Substitutions in an antibody Fv against a Rha family transcriptional regulator

The binder covered a largely helical face of a Rha family transcriptional regulator, where hydrophobic side chains lay beside a polar, partly acidic patch.

Target sequence: MKNPFEKLVEHFGSQNATAAALGVKQGTVSGWVRGVHGMAAEVAMRAEIVTNGEIKARDLRPSIPGHAA

Starting Fv: VH: QVQLQQSGAELVRPGASVTLSCKASGYNSDELYYHWVKQTPVHGLEWIGTISPELGYIAYNQKFKGKAILTAGKSSSTAYMELRSLTSEDSAVYYCTGADGDSDYWGQGTLVTVSA VL: DVVMTQTPLSLPVSLGDQASISCRSSQSFAGSNGKSFIHWYLQKPGQSPNLLIYKASNRASGVPDRFSGSGSGTDFTLKISRVEAEDLGVYFCSQRFGLEATFGGGTKLEIK

The predicted pose of the binder on its target:
């Protein structure tokens, strides 16, 4: 199954375009794709909204029982 | 395989309000984003706004803020649009639409006629 | 604000002809070919719009292969290789970026 961050980048066409759509730096997007760091919850929500629900926030930042807060 | 069933045609007086409904059924309909679209001969198709009942999120086209109010019942799989302070400019066919991946679903449309 | 310009507004054809419809967006997106945002619909008389092509070039389920979409940036094209009677109606392109959608003015495909 394709990495959800790779799907996000494909949606916008590049890491630069993805960064612009989400209001972050391109290096941040690279870090998500490489698995170096995770996506903040508010950014994951924004990603779902700007893709018209095609990429779910839950897939970008999975909820796990006992990990909240 | 989502189906969207819209409420019936409305004949209303200027100054009144009307609420249109859009009921979703079918597989995965509970995660649907509901878009509302206005169609007139003069302006063609215009996006009014979108509601995601799952996220509790609403976005409006600035042109329709104050005219349209979107709500939804998540448990009933129904989205609603209230049109306020109706004028003849609001006479149109109104569609609800939704998307599921590479599929796109449109309701049958609701004709609203504003007549004295 | 995004403006989607369709040409032609009316496209008279004979059955079996090739048809070509153009859609131009007033907005480009740096770093993107824009394809993910472009969709084509057919509205047959008395019906709701139905999706034909999504993300510029992908046929929706059940759409015959005589329909094809192409383009990138701000310029996109829908082609019908051999027009059939069931293809008649009004074609709309749209651009959806995020939740916001803008539609072209439509192209009426009709018999000469």

Binder residues carry H: for the heavy chain or L: for the light chain, and target residues have no prefix. Numbering is sequential along each chain. All structures were modeled, and every effect on binding is a prediction drawn from them, not a measurement.

At the start, the heavy chain met M45, E48, I49, N52 and G53. The light chain covered H11, F12 and S14 and reached across to I49, V50, N52 and E54.

Trial 1. The starting design received D to Y at position H:100 in CDR-H3 and N to K at position L:33 in CDR-L1. Neither original residue had a steady target contact. The pair was expected to enhance affinity and became the running best. H:Y100 only grazed N52, and L:K33 grazed G13, but the pose shifted: H:Y33 gained packing on I49 and H:Y57 on E42 and M45, while CDR-L1 lost hydrogen bonds to H11, F12 and S14. A more positive binder may have suited this acidic surface, though neither substitution could be credited alone.

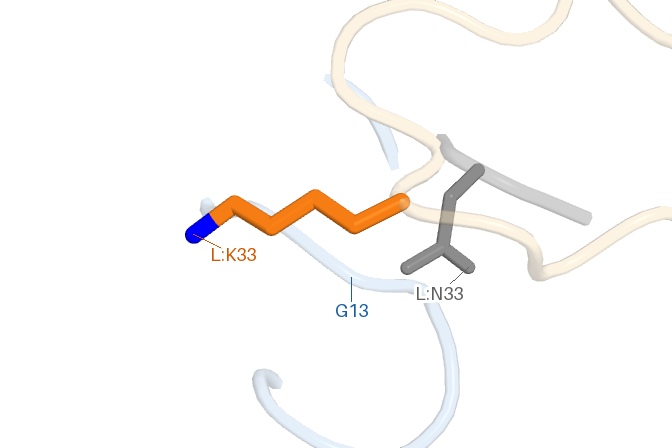
N to K at position L:33 near G13, with the old side chain gray, the new one orange and target residues blue. In every panel, a dashed line is a polar contact in that particular model; the text goes by what most predictions agree on, which may be fewer bonds.

Trial 2. A to S at position H:99 replaced a CDR-H3 methyl group that brushed N52. The variant was superior by the score and was carried forward. The serine hydrogen-bonded to N52, suggesting that a small hydroxyl suited this amide better than a methyl did. Elsewhere, H:Y100 gained a hydrogen bond to K56 and L:K55 a salt bridge with E54, while L:K35 lost its bond to the E10 backbone.

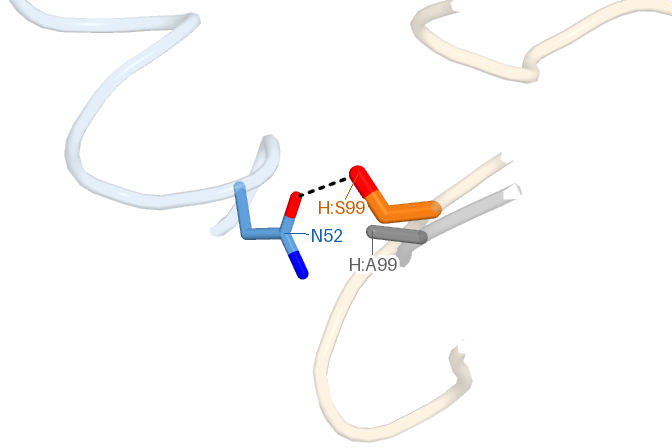
A to S at position H:99, shown with N52.

Trial 3. K to Y at position L:33 changed a lysine that had no steady contact in the running best. This was expected to reduce affinity greatly, and the lysine stayed. The tyrosine packed on F12, but L:F97 lost A17 and L:L99 lost V50. Accommodating the ring may have disturbed CDR-L3, and the lost positive charge may also have mattered.

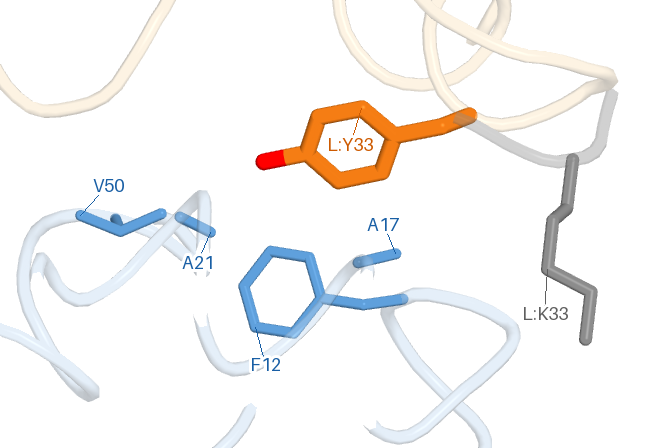
K to Y at position L:33 with F12, A17, A21 and V50, the old binder laid onto the new pose.

Trial 4. In CDR-L3, F to M at position L:97 was combined with G to M at position L:98. The phenylalanine had rested against F12, A17, A20 and A21, while the glycine lightly touched A21 and V50. By the score, the variant was far inferior. It could not be placed reliably on the target. A flexible methionine may have filled the hydrophobic patch poorly, or there may have been no room for a side chain at L:98.

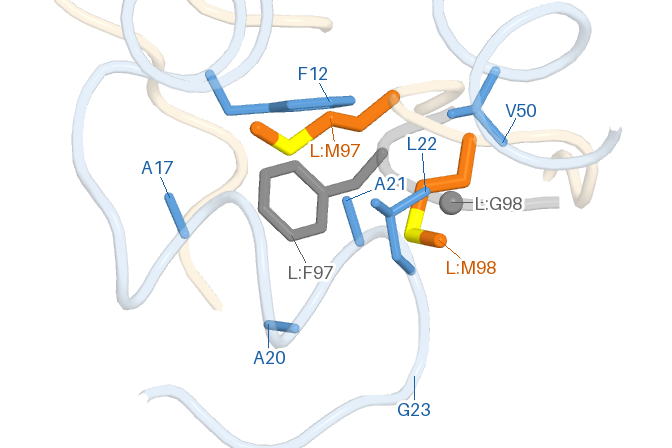
F to M at position L:97 and G to M at position L:98, laid onto the earlier pose with F12, A17, A20, A21 and V50.

Trial 5. Y to F at position H:33 in CDR-H1 accompanied L to F at position H:55 in CDR-H2. The tyrosine had hydrogen-bonded to E48 and packed on E48, I49, N52 and G53; the leucine lay against M45 and E48. A large reduction in affinity was expected. In a shifted pose, H:F33 kept only I49 and N52, while H:F55 added I49 and H67 and H:Y100 bonded to E48. H:Y57, L:F37 and L:F97 each lost packing. Either the missing hydroxyl or the added bulk could have unseated the binder.

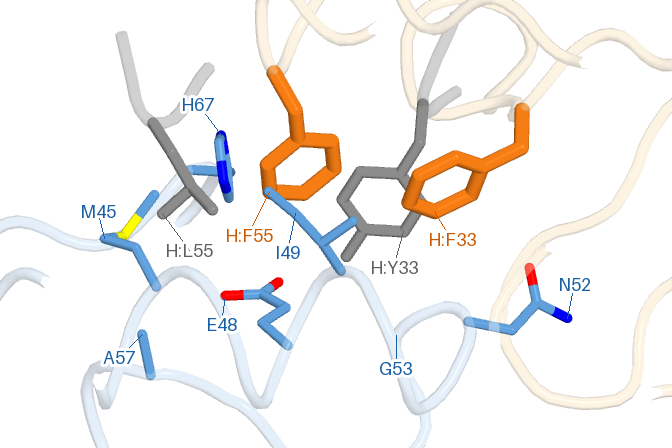
Y to F at position H:33 and L to F at position H:55, with M45, E48, I49, N52, G53 and H67.

Trial 6. Y to H at position H:57 altered the CDR-H2 ring lying across E42, M45, R46 and I49. The result was far inferior to the running best by the score, and its binding mode was uncertain. The smaller, more polar imidazole probably made a poor cover for M45 and I49.

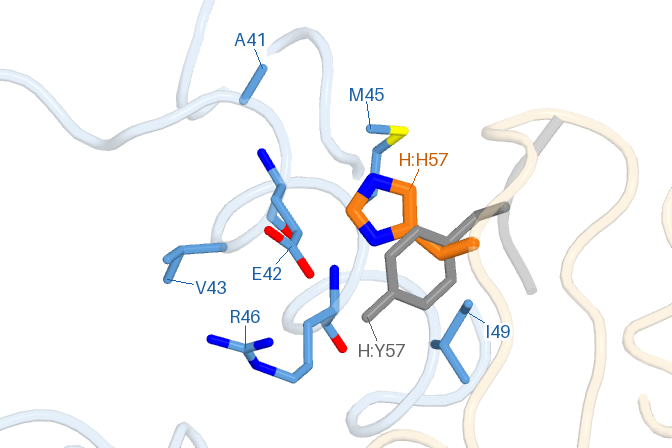
Y to H at position H:57, laid onto the earlier pose with E42, M45, R46 and I49.

Trial 7. Y to F at position H:57 removed just the hydroxyl from that same tyrosine. Affinity was expected to stay about the same, and the running best was retained. The phenylalanine kept M45, R46 and I49, giving up only E42. Together with the histidine result, this suggested that the hydrophobic six-membered ring mattered more than its hydroxyl.

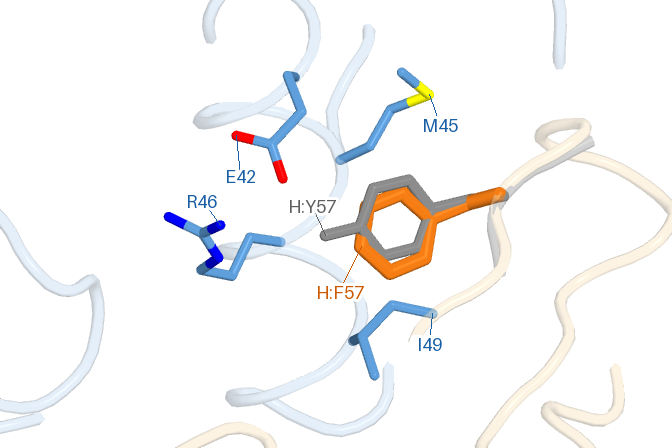
Y to F at position H:57, beside E42, M45, R46 and I49.

Trial 8. Y to I at position H:57 and F to R at position L:97 replaced the rings covering the M45 and F12 patches, respectively. Together they were expected to reduce affinity sharply, and no dependable pose emerged. Isoleucine lacks a broad flat face, and arginine would bring charge to a nonpolar site, so either could have been responsible.

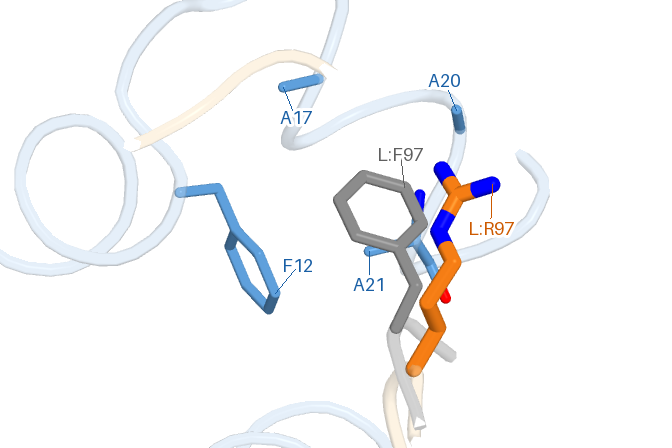
F to R at position L:97, laid onto the earlier pose with F12, A17, A20 and A21.

Trial 9. D to Y at position H:102 was paired with G to T at position L:31. The aspartate had sat near the like-charged E54, and the glycine had skimmed F12, G13 and S14. The pair proved inferior by the score. H:Y102 packed on N52 and E54 and hydrogen-bonded to E54, while L:T31 skimmed only F12 and G13. These seemingly favorable contacts did not explain the result; losing the flexibility of glycine was one possible cost.

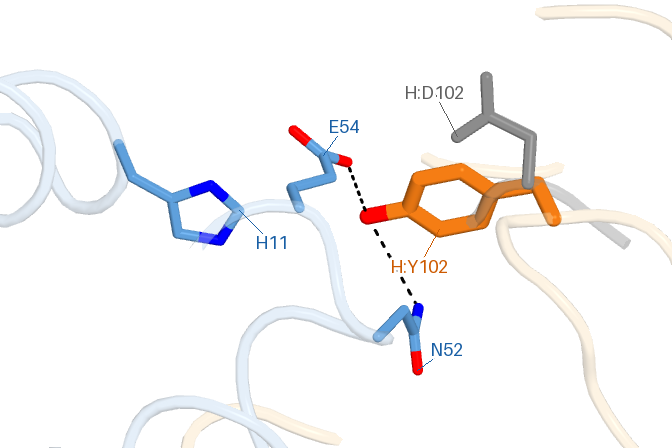
D to Y at position H:102, shown with H11, N52 and E54.

Trial 10. The substitutions were L to K at position H:55, which had packed on M45 and E48, and G to V at position H:101, whose backbone had hydrogen-bonded to N52. Affinity was expected to fall steeply, and the model gave no trustworthy arrangement of the complex. Lysine may have covered M45 poorly, or the beta-branched valine may have strained the backbone facing N52.

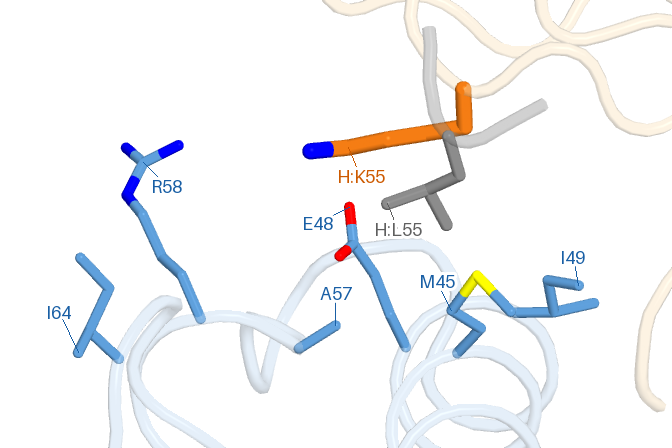
L to K at position H:55, with M45, E48 and I49.

Trial 11. G to L at position H:101 came with S to L at position L:36. The glycine had bonded to N52 through its backbone, while the serine had no steady contact. This variant was superior by the score and became the running best. H:L101 preserved the backbone bonds and added packing on G53 and E54, whereas L:L36 just reached H11. H:Y57 gained a hydrogen bond to R46, L:K33 gained one to the E10 backbone, and H:Y100 packed on K56. Covering more surface while still holding N52 plausibly helped, although the two leucines were not tested separately.

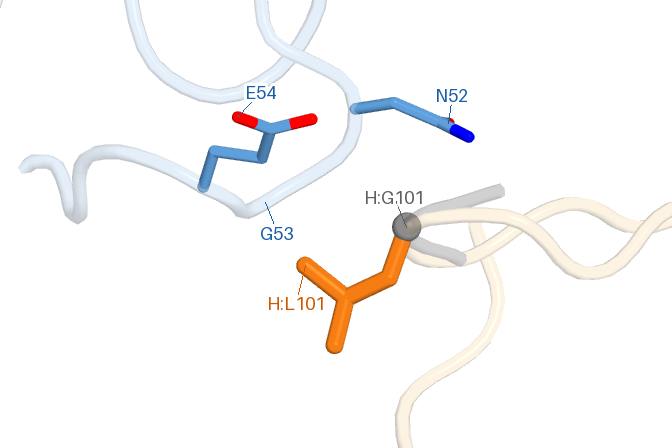
G to L at position H:101, alongside N52, G53 and E54.

Trial 12. L to R at position H:55 was tried with L to Q at position L:36. The first leucine had packed on M45, E48 and I49, and the second had grazed H11. The combination was expected to reduce affinity. H:R55 formed a salt bridge with E48 and still packed on M45 and E48, but no longer on I49; L:Q36 made no steady contact. The new charge pair apparently did not repay the loss of the leucines.

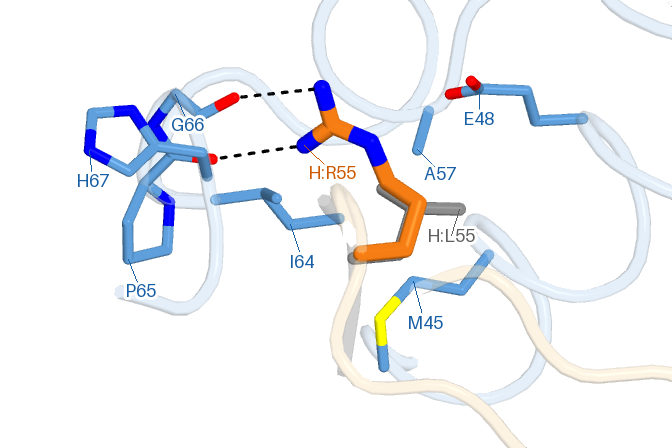
L to R at position H:55, with M45, E48 and H67.

Trial 13. Y to R at position H:100 and L to K at position H:101 put two positive charges in CDR-H3. The tyrosine had packed on G53 and K56 and hydrogen-bonded to K56; the leucine had held N52 by its backbone and covered G53 and E54. The score was essentially unchanged, so neither was adopted. H:K101 kept the leucine's contacts, but H:R100 only brushed N52. New hydrogen bonds from H:E54 to H67 may have offset the losses, which included L:K33 packing on F12 and the L:K55 salt bridge to target E54.

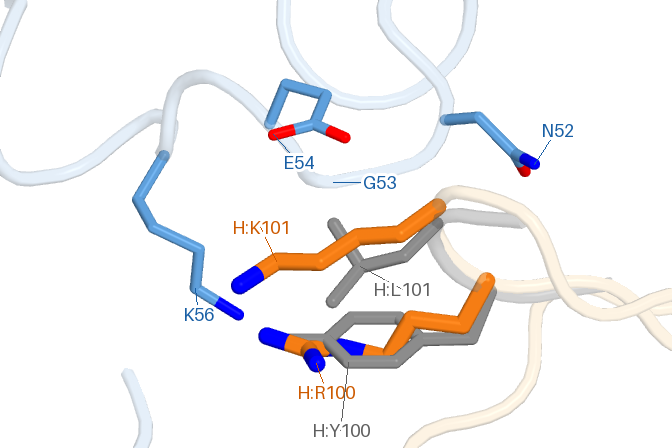
Y to R at position H:100 and L to K at position H:101, with N52, G53, E54 and K56.

Trial 14. Y to W at position H:33 enlarged the ring that bonded to E48 and packed on E48, I49, N52 and G53. On its own, this substitution was expected to reduce affinity greatly, and the binder found no convincing placement. The indole was probably too bulky here and could not reproduce the hydroxyl's bond to E48.

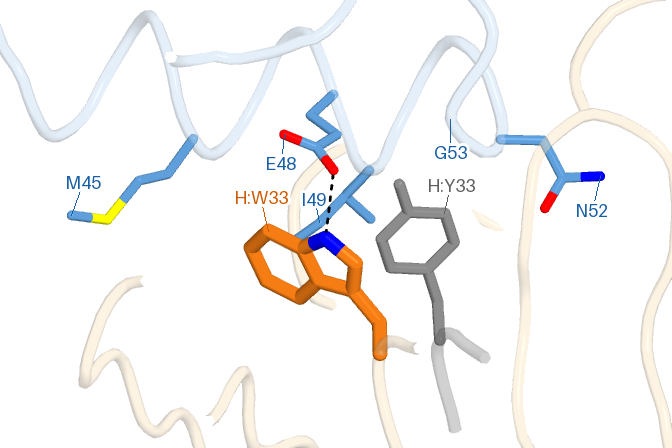
Y to W at position H:33, among M45, E48, I49, N52 and G53.

Trial 15. L to K at position H:101, the residue facing N52, G53 and E54, was now joined by D to N at position H:104, which had no steady contact. No clear change in affinity was expected, and the running best stood. The lysine again retained the backbone bonds and packing, and H:N104 made no lasting contact. H:L55 lost I49, and L:K55 lost its salt bridge. Extra positive charge here seemed to offer no net advantage.

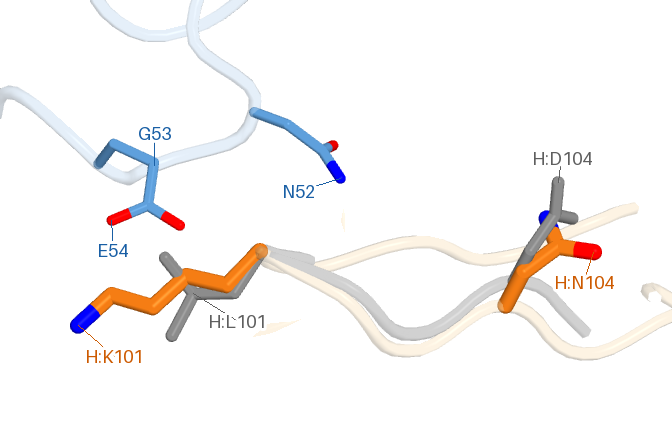
L to K at position H:101 and D to N at position H:104, with N52, G53 and E54.

Trial 16. L to V at position H:55 and Y to R at position H:57 changed CDR-H2 residues that both packed on M45 and I49. The leucine had also touched E48, and the tyrosine had packed against and hydrogen-bonded to R46. The score placed the variant as far inferior, and its pose was unresolved. Valine may have been too short, while arginine removed the ring and risked repulsion from R46.

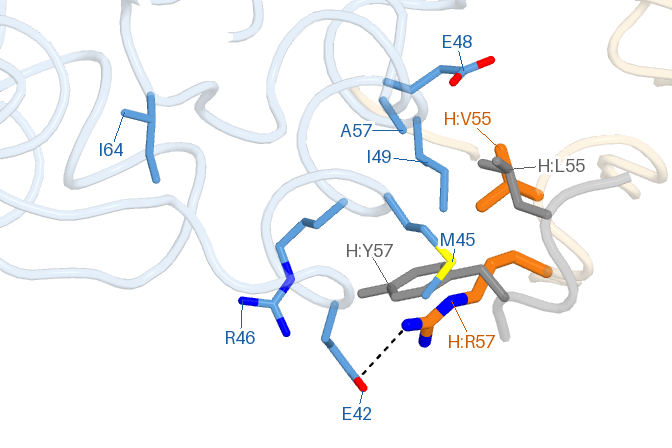
L to V at position H:55 and Y to R at position H:57, with M45, R46, E48 and I49.

Trial 17. S to T at position H:99 was combined with K to E at position L:33. The serine had bonded to N52; the lysine had bonded to the E10 backbone and packed on F12 and G13. Reduced affinity was expected. H:T99 kept the N52 bond, but L:E33 retained only G13. Although H:S52 gained packing on I49, H:Y100 lost packing on G53 and K56, and H:L101 on G53. Glutamate could not donate the lysine's hydrogen bond, and the threonine's methyl may have nudged CDR-H3.

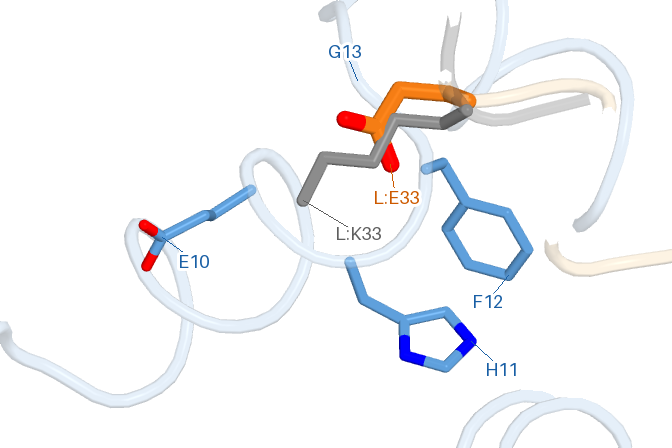
K to E at position L:33, near E10, H11, F12 and G13.

Trial 18. L to Q at position H:101 made the side chain over G53 and E54 polar. The variant was about level with the running best by the score and was not kept. Glutamine preserved the backbone bonds to N52, packed on E54 and hydrogen-bonded to the G53 backbone, while the L:K55 salt bridge disappeared. Like lysine, it suggested that this position accepted varied side chains when the backbone bonds survived.

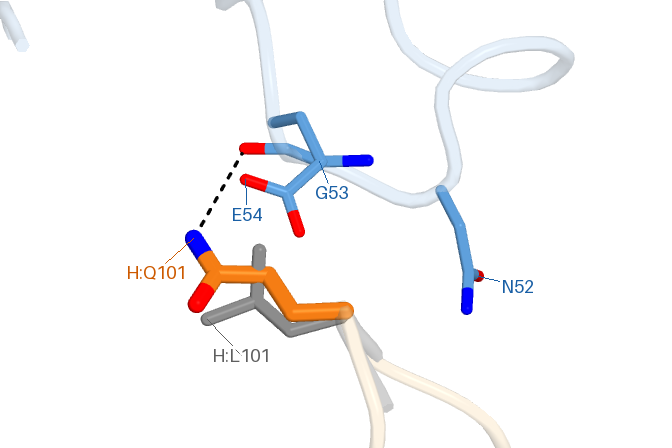
L to Q at position H:101, shown with N52, G53 and E54.

The best design overall came from trial 11 and carried H:S99, H:Y100, H:L101, L:K33 and L:L36. It was far superior to the start by the score, and its interface was modeled with confidence.

Final Fv: VH: QVQLQQSGAELVRPGASVTLSCKASGYNSDELYYHWVKQTPVHGLEWIGTISPELGYIAYNQKFKGKAILTAGKSSSTAYMELRSLTSEDSAVYYCTGSYLDSDYWGQGTLVTVSA VL: DVVMTQTPLSLPVSLGDQASISCRSSQSFAGSKGKLFIHWYLQKPGQSPNLLIYKASNRASGVPDRFSGSGSGTDFTLKISRVEAEDLGVYFCSQRFGLEATFGGGTKLEIK

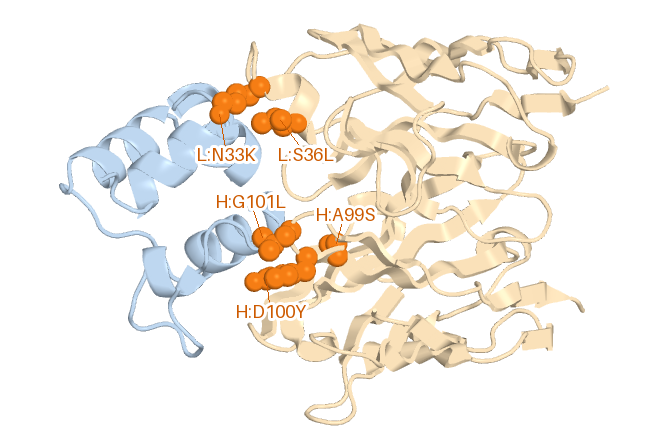
The final complex, with the target pale blue, the binder pale orange and side chains that differ from the start as orange spheres.

The predictions favored hydrophobic cover on two patches, with hydrogen bonds around N52. Over M45, R46 and I49, they favored tyrosine or phenylalanine at H:57, with leucine beside it at H:55. Over F12, A17, A20 and A21, they favored L:F97, supported by L:F37 on H11 and F12 and by L:L99 on R46, I49 and V50. Evidence for H:55 and L:97 came only from paired substitutions.

At the polar patch, the preferred arrangement was tyrosine at H:33 bonding to E48, serine at H:99 bonding to N52, and the H:101 backbone also holding N52. Leucine, lysine and glutamine all fitted at H:101, while the contacts of H:Y100 with K56 and of L:K55 with E54 appeared replaceable. Near E10, lysine was favored at L:33.

The clearest things to avoid were tryptophan at H:33, histidine at H:57 and tyrosine at L:33. The predictions also gave no support to introducing charge over the hydrophobic patches, or to gaining a local contact at the expense of established packing.